A histidine on a strand sits in the middle of this site, with loops and a largely nonpolar helix face around it. The target is a PTS EIIA type-2 domain-containing protein from a Cellvibrionales bacterium, and the binder is a 70-residue minibinder with two helices. Structures and effects on binding all come from a prediction model, so they are plausible estimates and none has been measured.

Target sequence: MKLKPLLSPTRIALQVSLSSKKKSLQAVSELFAKDIPSISKDLVFDALTDREKLGTTGLGDGIAIPHCRYADCCEPLCAIMTLTDGGVSFDASDGKNVDLLWALIVPIDANDDHLQALALMAEKLTKTEICQAIRQAQDPAKLYLLLTNDSH

Starting binder: SEEDAEERRREKVLRHLAEIYADLYMGEEIREAAKRFRSRSRRAAARDLIREFRLAIVAARLLRLLRELQ

Co-folded model of the target and the binder:
């Protein structure tokens, strides 16, 4: 499995100005539905919100990984959003605002492909220089190519 | 050192992703495995231990997959 089928330039939104965690989850849900019309933005938003009620999906260092299962999802799908104006509060353990969201929605039934999707995300998120490039990106298509280029 | 700081960051990210996998897929499995314990307190303690074992397995699999990508 490669990162390329999990992402799309249409599911990347950069330097967005938002005022709250709720609005950031709503905006992420809209990215999925914008790219894939069969996805209900309201159902994805509800599922992401329900997961967040169980505890923050912020991992620290300004990064959050909102995630949920979604019944009409046939494969793992990612969306990336960066926030301007200092980001939003996510109640992360280090007290930092979140300015980088990497969202993940998955099918109801688990399989090994879902674990591999998480490993592909880890490959990017563990590299400080990649996270800096995501935060600095201004063009979704260029960022998509940077993240999905196998030469890294 | 800089190498040590990067390793701690990797470990933090991998642990968080293993917890995401458990969030998504392991709740039913853990409850089913714990049902063999009769009392509520023993069942709750069993769930915690089963979860810790499962998380360790998932984290090891994620680390192996990450190394194969690098």
């Amino acid at each position: 499995m490669k990162l390329k089928p999990l992402l799309s330039p249409t599911r990347i939104a950069l330097q967005v100005s938002l005022s709250s965690k709720k609005k950031s989850l709503q905006a992420v849900s809209e990215l999925f539905a914008k790219d894939i019309p069969s996805i209900s933005k309201d159902l994805v938003f509800d599922a992401l919100t329900d997961r967040e009620k169980l505890g923050t999906t912020g991992l620290g260092d300004g990064i959050a990984i909102p995630h949920c299962r979604y019944a009409d999802c046939c494969e793992p799908l990612c969306a990336i959003m960066t926030l301007t104006d200092g980001g939003v509060s996510f109640d992360a353990s280090d007290g930092k605002n979140v300015d980088l969201l990497w969202a993940l929605i998955v099918p109801i039934d688990a399989n090994d492909d879902h674990l591999q999707a998480l490993a592909l995300m880890a490959e990017k998120l563990t590299k400080t220089e990649i996270c800096q490039a995501i935060r600095q990106a201004q063009d979704p298509a260029k960022l998509y190519l940077l993240l999905t280029n196998d030469s890294h | 050192s800089e190498e040590d700081a990067e390793e701690r960051r990797r470990e933090k990210v991998l642990r968080h992703l293993a917890e995401i996998y458990a969030d998504l897929y392991m709740g039913e499995e853990i409850r089913e495995a714990a049902k063999r314990f009769r009392s509520r307190s023993r069942r709750a303690a069993a769930r915690d231990l089963i979860r810790e074992f499962r998380l360790a397995i998932v984290a090891a699999r994620l680390l192996r997959l990450l190394r194969e990508l690098q």

The binder's first helix crosses that histidine, the target's His67, while its second lies along the target helix bearing Leu115, Ala119 and Glu123. Each mutant is made from the working design, the best binder so far, and compared with it. Changes are always to the binder.

Changing tyrosine 25 to aspartate is predicted to weaken binding greatly. In the first helix, the tyrosine rests against the target's Val106, Asp109, Ala110 and His114, and hydrogen-bonds to His114 and the backbone of Pro107. With aspartate, no reliable complex emerges. A short acid probably cannot span these partners, and it brings negative charge near Asp109.

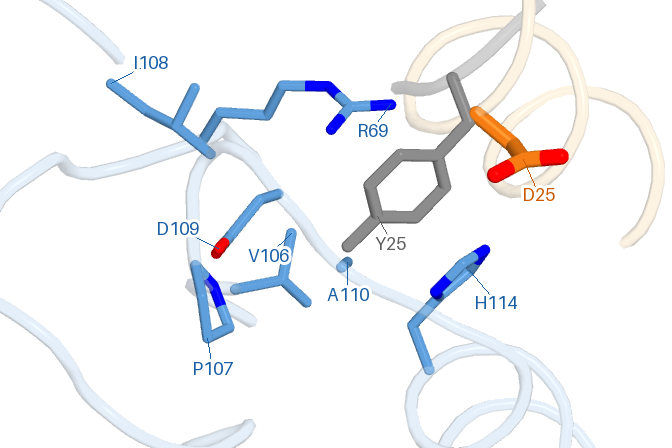
Tyrosine 25 to aspartate near the target's Val106, Pro107, Asp109 and His114, with the old side chain gray, the new one orange and target residues blue. Each close-up shows one of several predicted models, with close polar atoms joined by dashes; some don't hold up in repeat predictions, and the text doesn't count them.

With leucine 65 to methionine, predicted binding is about the same. This second-helix position keeps the target's Leu115 and Ala119 and adds Gln116. A flexible nonpolar chain seems an adequate substitute, but the working design keeps leucine.

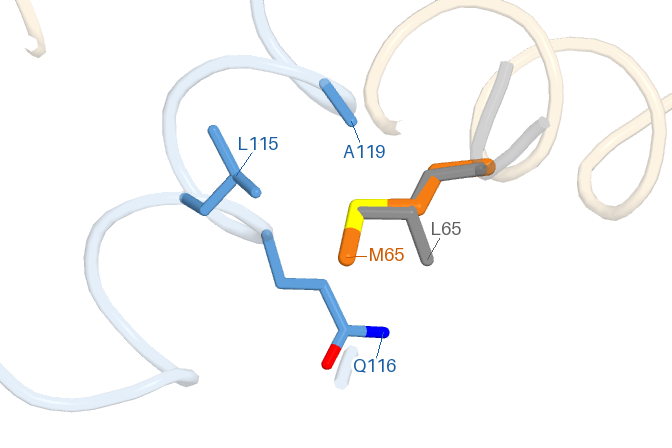
Leucine 65 to methionine beside the target's Leu115, Gln116 and Ala119.

The tyrosine 25 to arginine mutant is expected to be a much weaker binder. The model cannot place it with confidence. Arginine is long and can donate hydrogen bonds, so its failure to replace the ring suggests that the target's loop around Pro107 needs more than reach and polarity.

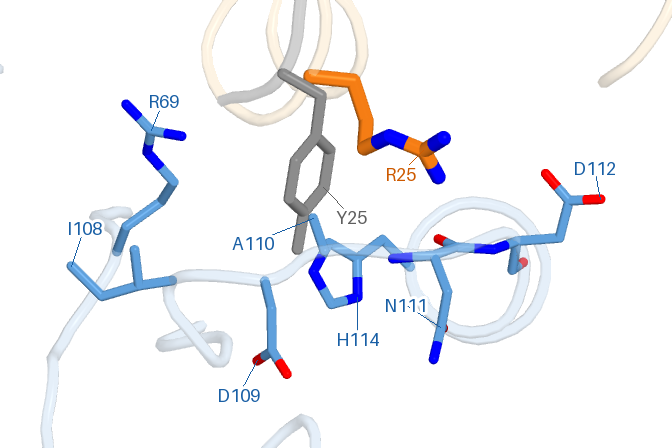
Tyrosine 25 to arginine among the target's Arg69, Asp109, Ala110 and His114.

Isoleucine 20 to leucine is predicted to impair binding severely. The isoleucine, in the first helix, lies against the target's Ile65 and His67, whereas the leucine mutant has no dependable docking arrangement. The side chains are equal in size and differ in where they branch, so shape appears to matter here.

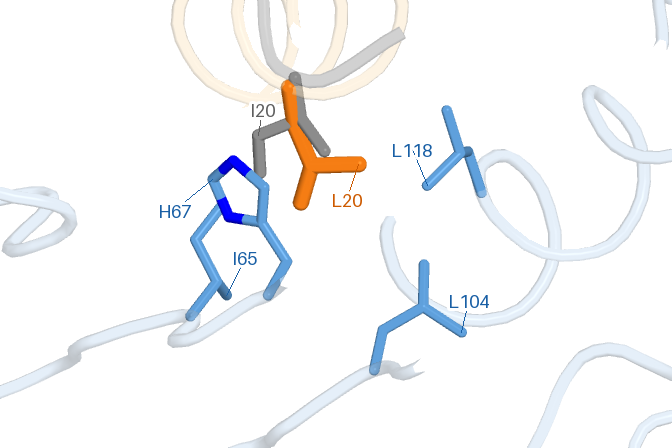
Isoleucine 20 to leucine with the target's Ile65, His67, Leu104 and Leu118.

After leucine 66 to lysine, the design is predicted to bind worse. The second-helix leucine leans on the target's Glu123, but lysine only grazes Ala122, Glu123 and Thr126 and forms no salt bridge. The binder's Glu6 gains a hydrogen bond to the target's Thr128, while its Lys12 leaves the target's Leu59 and its Tyr25 loses the target's Asp109 and Pro107. Nonpolar packing seems more useful here than a complementary charge.

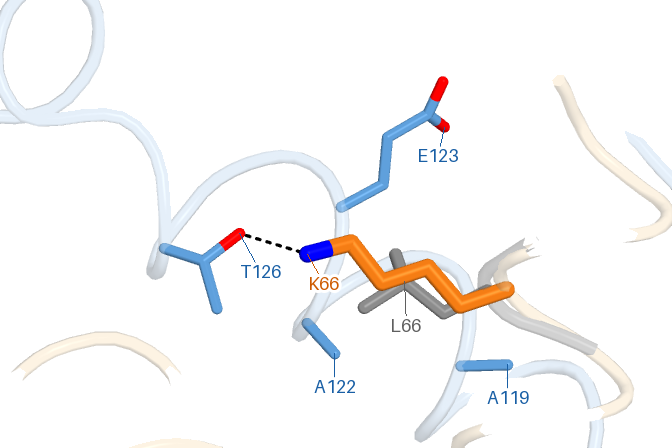
Leucine 66 to lysine facing the target's Ala119, Ala122, Glu123 and Thr126.

Changing leucine 17 to phenylalanine is predicted to strengthen binding. From the first helix, leucine reaches the target's Leu118 and Ala122. The ring keeps both and adds Ile65, Met121 and Leu125, apparently filling a hydrophobic hollow that leucine leaves partly empty. Nearby, the binder's Val13 trades the target's Leu125 for Leu59, and its Ile20 picks up the target's Leu118. This mutant becomes the working design.

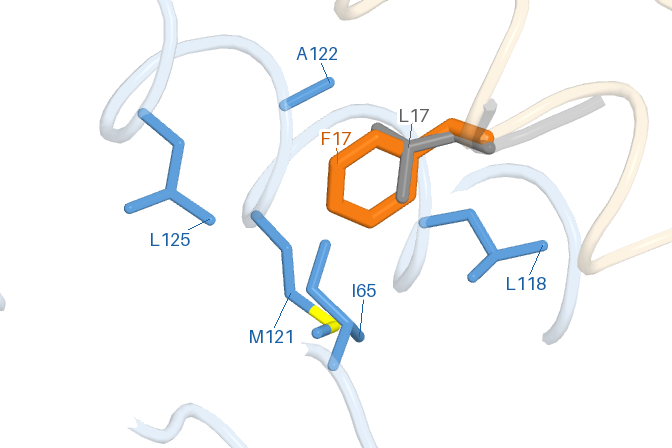
Leucine 17 to phenylalanine amid the target's Ile65, Leu118, Met121, Ala122 and Leu125.

With leucine 66 to valine, predicted binding is stronger. Both side chains touch the target's Ala119 and Glu123, so the local contacts do not explain the gain. The binder's Val13 regains the target's Leu125 and its His16 hydrogen-bonds to the backbone of the target's Thr57, perhaps because a compact side chain lets the helices settle differently. Valine is carried forward.

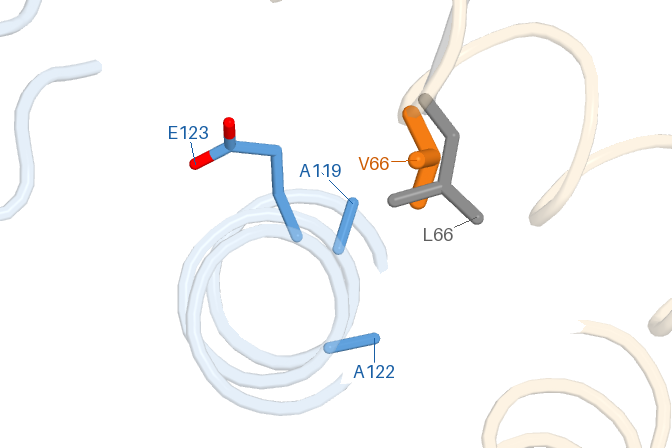
Leucine 66 to valine beside the target's Ala119, Ala122 and Glu123.

Leucine 24 to valine, leucine 62 to lysine and leucine 69 to phenylalanine together are predicted to weaken binding sharply. In the working design, the first helix's Leu24 covers the target's His67, Cys68 and Val106. On the second helix, Leu62 meets the target's Leu115, Leu118 and Ala119, and Leu69 meets its Ala119, Leu120 and Glu123. The mutant yields no convincing complex. A charge on a nonpolar patch is a plausible cause, but the three effects cannot be separated.

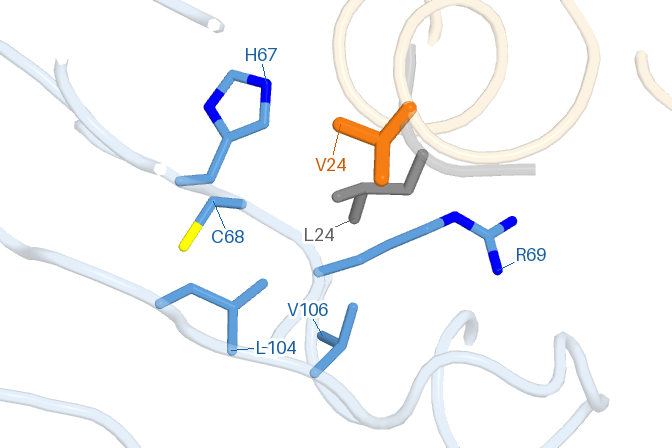
Leucine 24 to valine near the target's His67, Cys68, Arg69 and Val106.

A mutant combining isoleucine 20 to valine, arginine 64 to proline and leucine 65 to methionine is predicted to bind worse. Valine holds the target's His67 and Leu118 but lets go of Ile65, and methionine keeps leucine's partners. The binder's His16 gains the target's Thr57 and Ile65, while its Tyr25 loses the target's Arg69 and Pro107. Position 64 has no lasting target contact either way, though proline could distort the second helix. Since methionine alone made little difference earlier, suspicion falls on the other two changes.

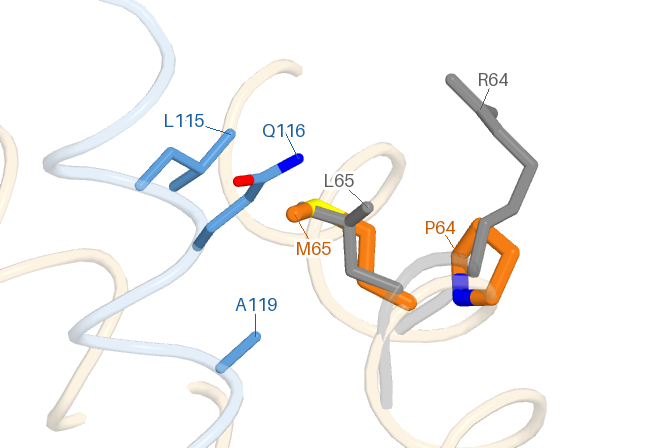
Leucine 65 to methionine and arginine 64 to proline, with the target's Leu115, Gln116 and Ala119.

Tyrosine 25 to aspartate, now in the working design with Phe17 and Val66, is predicted to impair binding greatly. This time a complex forms, but aspartate only brushes the target's Arg69, Ala110, Asn111 and His114, and both of the tyrosine's hydrogen bonds are gone. Despite a little new packing elsewhere, the binder's Lys12 loses its salt bridge to the target's Asp61, and its Val13 leaves the target's Ala122 and Leu125. The tyrosine may help seat the whole first helix.

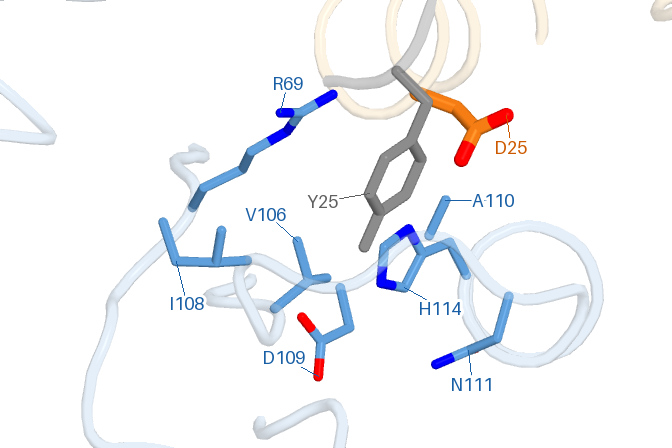
Tyrosine 25 to aspartate with the target's Arg69, Val106, Ala110, Asn111 and His114.

With aspartate 23 to glutamate, leucine 24 to tyrosine and leucine 65 to isoleucine, predicted binding is much weaker. In the first helix, glutamate preserves the salt bridge to the target's Arg51 but drops the hydrogen bond to His67. Tyrosine gives up the target's Cys68 and Val106 for polar contacts with Arg51 and Arg69, while still touching His67. Isoleucine retains only the target's Ala119, and the binder's hydrogen bonds to the target's Thr57 and Pro107 backbones disappear. Any of these losses could contribute.

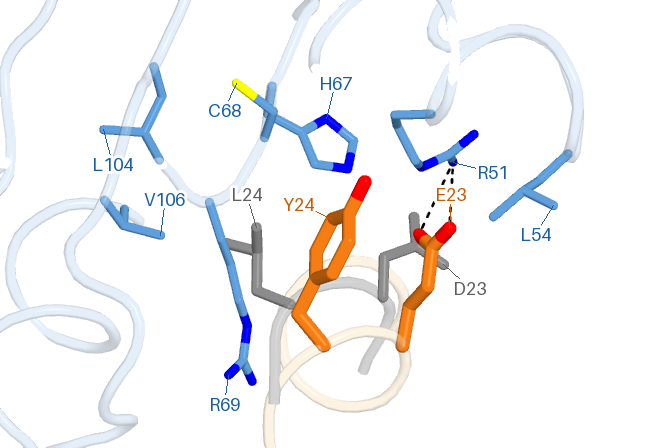
Leucine 24 to tyrosine and aspartate 23 to glutamate near the target's Arg51, His67, Cys68, Arg69 and Val106.

The leucine 65 to valine mutant is expected to be a weaker binder. Valine touches the target's Ala119 but no longer Leu115 or Gln116, and the binder's Tyr25 slips off the target's Arg69. Isoleucine shows the same narrow footprint while methionine keeps the wider one, which suggests that this position needs reach and is poorly served by branching next to the backbone.

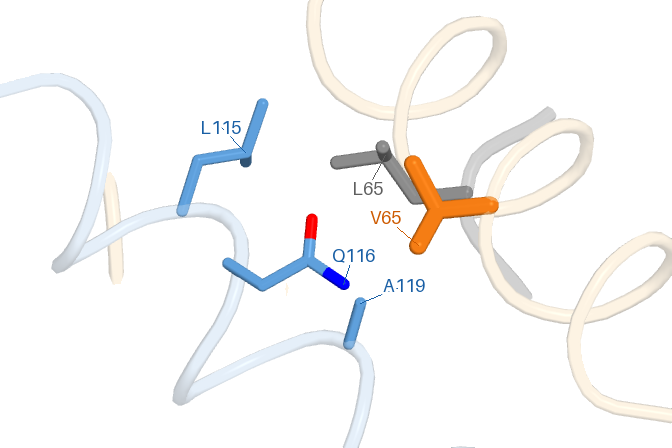
Leucine 65 to valine opposite the target's Leu115, Gln116 and Ala119.

Leucine 24 to lysine is predicted to weaken binding drastically. Leucine's packing on the target's His67, Cys68 and Val106 gives way to a complex the model cannot settle. Lysine would put a positive charge on a mostly nonpolar strand surface next to the target's Arg69, which is probably unfavorable.

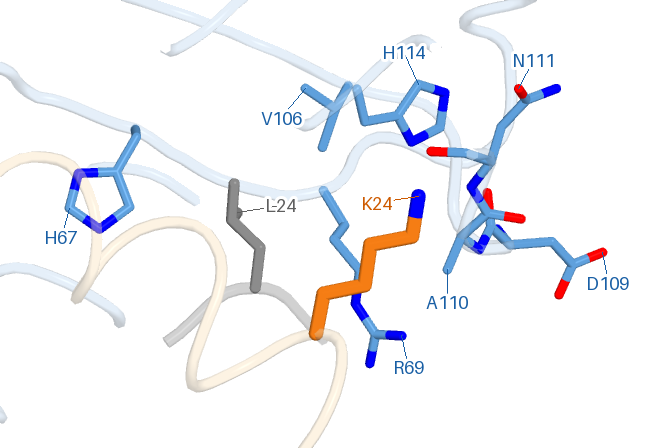
Leucine 24 to lysine, overlaid on the working design's pose, with the target's His67, Arg69 and Val106.

Changing lysine 12 to histidine leaves predicted binding essentially unchanged. This first-helix position exchanges a salt bridge with the target's Asp61 for a hydrogen bond to the backbone of Leu59, and the binder's Arg9 gains the target's Thr128. One polar contact seems to stand in for another along this loop. Lysine stays.

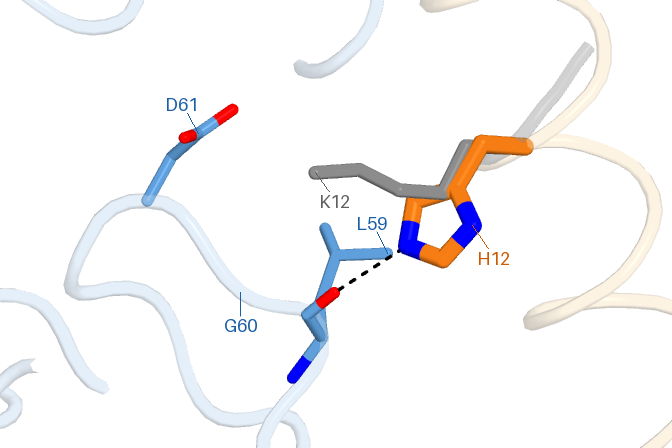
Lysine 12 to histidine beside the target's Leu59, Gly60 and Asp61.

The arginine 9 to lysine mutant is predicted to bind about equally well. Early in the first helix, arginine pairs with the target's Asp61 and hydrogen-bonds to the backbones of Leu125 and Thr126, whereas lysine merely rests on Thr126. These bonds may add little because water competes for them at the rim of the interface. The working design retains arginine.

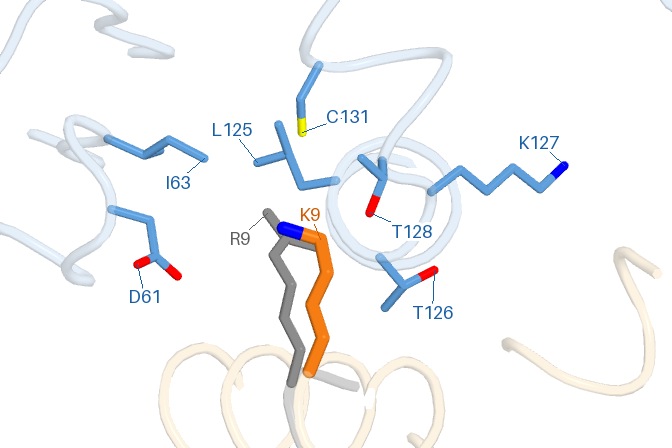
Arginine 9 to lysine near the target's Asp61, Leu125, Thr126 and Thr128.

Phenylalanine 17 to tyrosine, isoleucine 20 to tryptophan and valine 66 to methionine are together predicted to impair binding severely. No trustworthy pose remains. Tyrosine would push a hydroxyl toward the hollow by the target's Met121, tryptophan would crowd its Ile65 and His67, and methionine would add length by its Ala119 and Glu123. The blame cannot be assigned to any one of them.

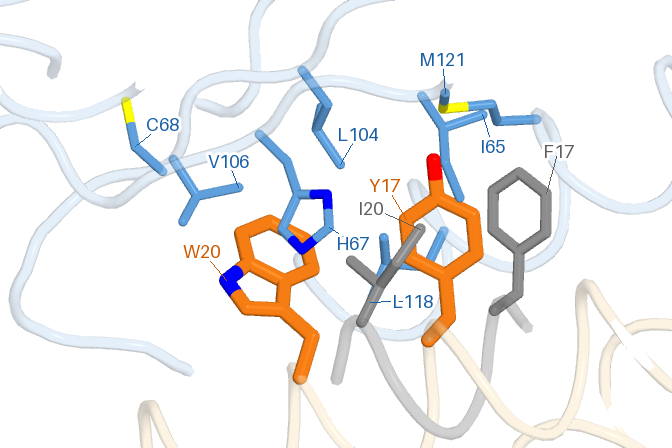
Phenylalanine 17 to tyrosine and isoleucine 20 to tryptophan among the target's Ile65, His67, Leu118 and Met121.

With glutamate 6 to leucine, methionine 26 to leucine and valine 66 to isoleucine, the design is predicted to bind better. Positions 6 and 26, in the first helix, make no persistent target contact before or after, and isoleucine meets the target's Ala119 and Glu123 just as valine does. The binder's Arg9 gains the target's Thr128, while its Val13 loses the target's Leu125 and Thr126. These contacts leave the gain unexplained, and no single change can claim it. All three enter the working design.

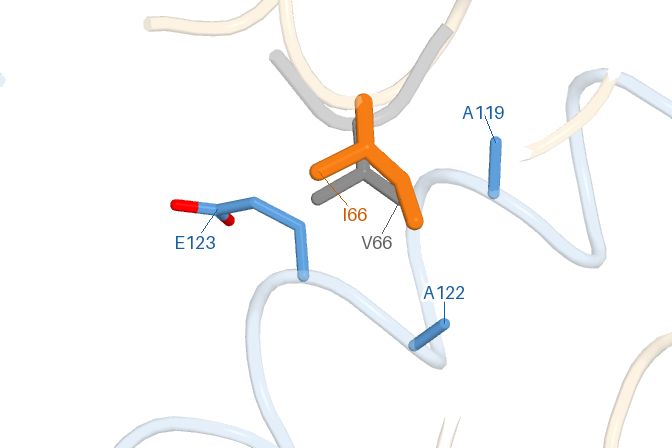
Valine 66 to isoleucine beside the target's Ala119, Ala122 and Glu123.

Leucine 62 to methionine is predicted to weaken binding. Methionine has the same target neighbors, Leu115, Leu118 and Ala119, although the binder's Leu69 loses the target's Glu123. The contacts say little about why, but a more flexible chain may fit this stretch of helix less snugly.

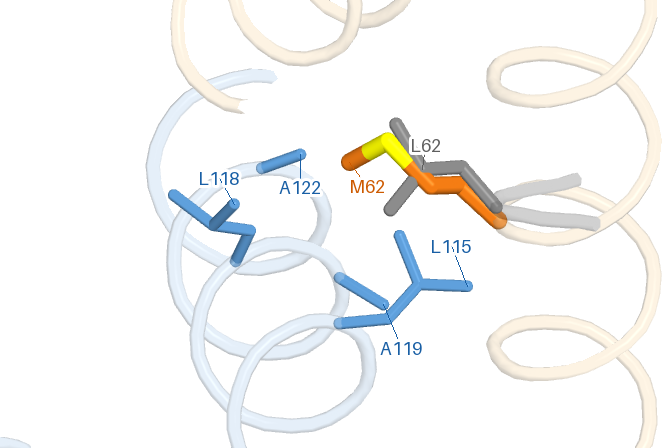
Leucine 62 to methionine against the target's Leu115, Leu118, Ala119 and Ala122.

For isoleucine 20 to valine, tyrosine 25 to aspartate and leucine 65 to methionine combined, predicted binding is far weaker. The model finds no credible way to dock the mutant. Aspartate in place of the ring by the target's Pro107 and His114 is the likeliest cause, given its large effect alone, though the shorter side chain at position 20 may add to it.

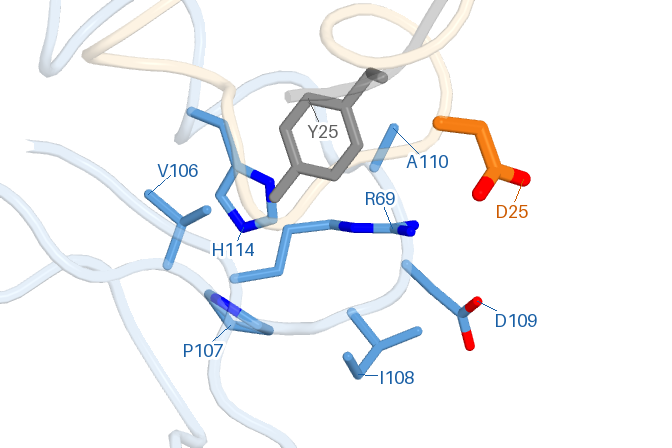
Tyrosine 25 to aspartate, overlaid on the working design's pose, with the target's Val106, Pro107, Asp109 and His114.

The best design overall carries glutamate 6 to leucine, leucine 17 to phenylalanine, methionine 26 to leucine and leucine 66 to isoleucine. Its interface is modelled with confidence, and it is expected to be a much stronger binder than the starting design.

Final binder: SEEDALERRREKVLRHFAEIYADLYLGEEIREAAKRFRSRSRRAAARDLIREFRLAIVAARLLRLIRELQ

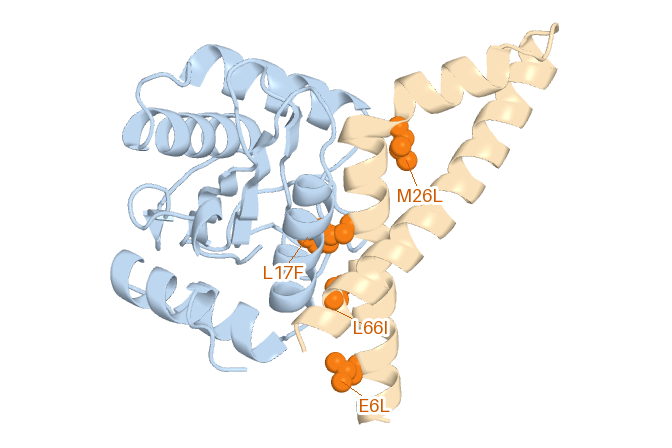
The whole final complex, with the target pale blue, the binder pale orange and the side chains that differ from the start as orange spheres.

The predictions favor a first helix built around binder positions 17, 20, 24 and 25. Phenylalanine at 17 fills the hollow by the target's Leu118, Met121 and Leu125. Isoleucine at 20 and leucine at 24 fit on either side of the target's His67, and tyrosine at 25 combines ring packing with hydrogen bonds to the target's Pro107 backbone and His114. On the second helix, they favor leucine at 62, leucine or methionine at 65, and valine at 66 or, with less direct evidence, isoleucine.

The binder's polar rim looks more forgiving, accepting lysine at 9 and histidine at 12. Its Asp23 links the target's Arg51 and His67, but its contribution is not tested alone. The predictions argue against aspartate or arginine at binder position 25, lysine at 24 or 66, and valine at 65. They also discourage treating nonpolar residues as interchangeable, since even leucine at 20 or methionine at 62 is predicted to bind worse.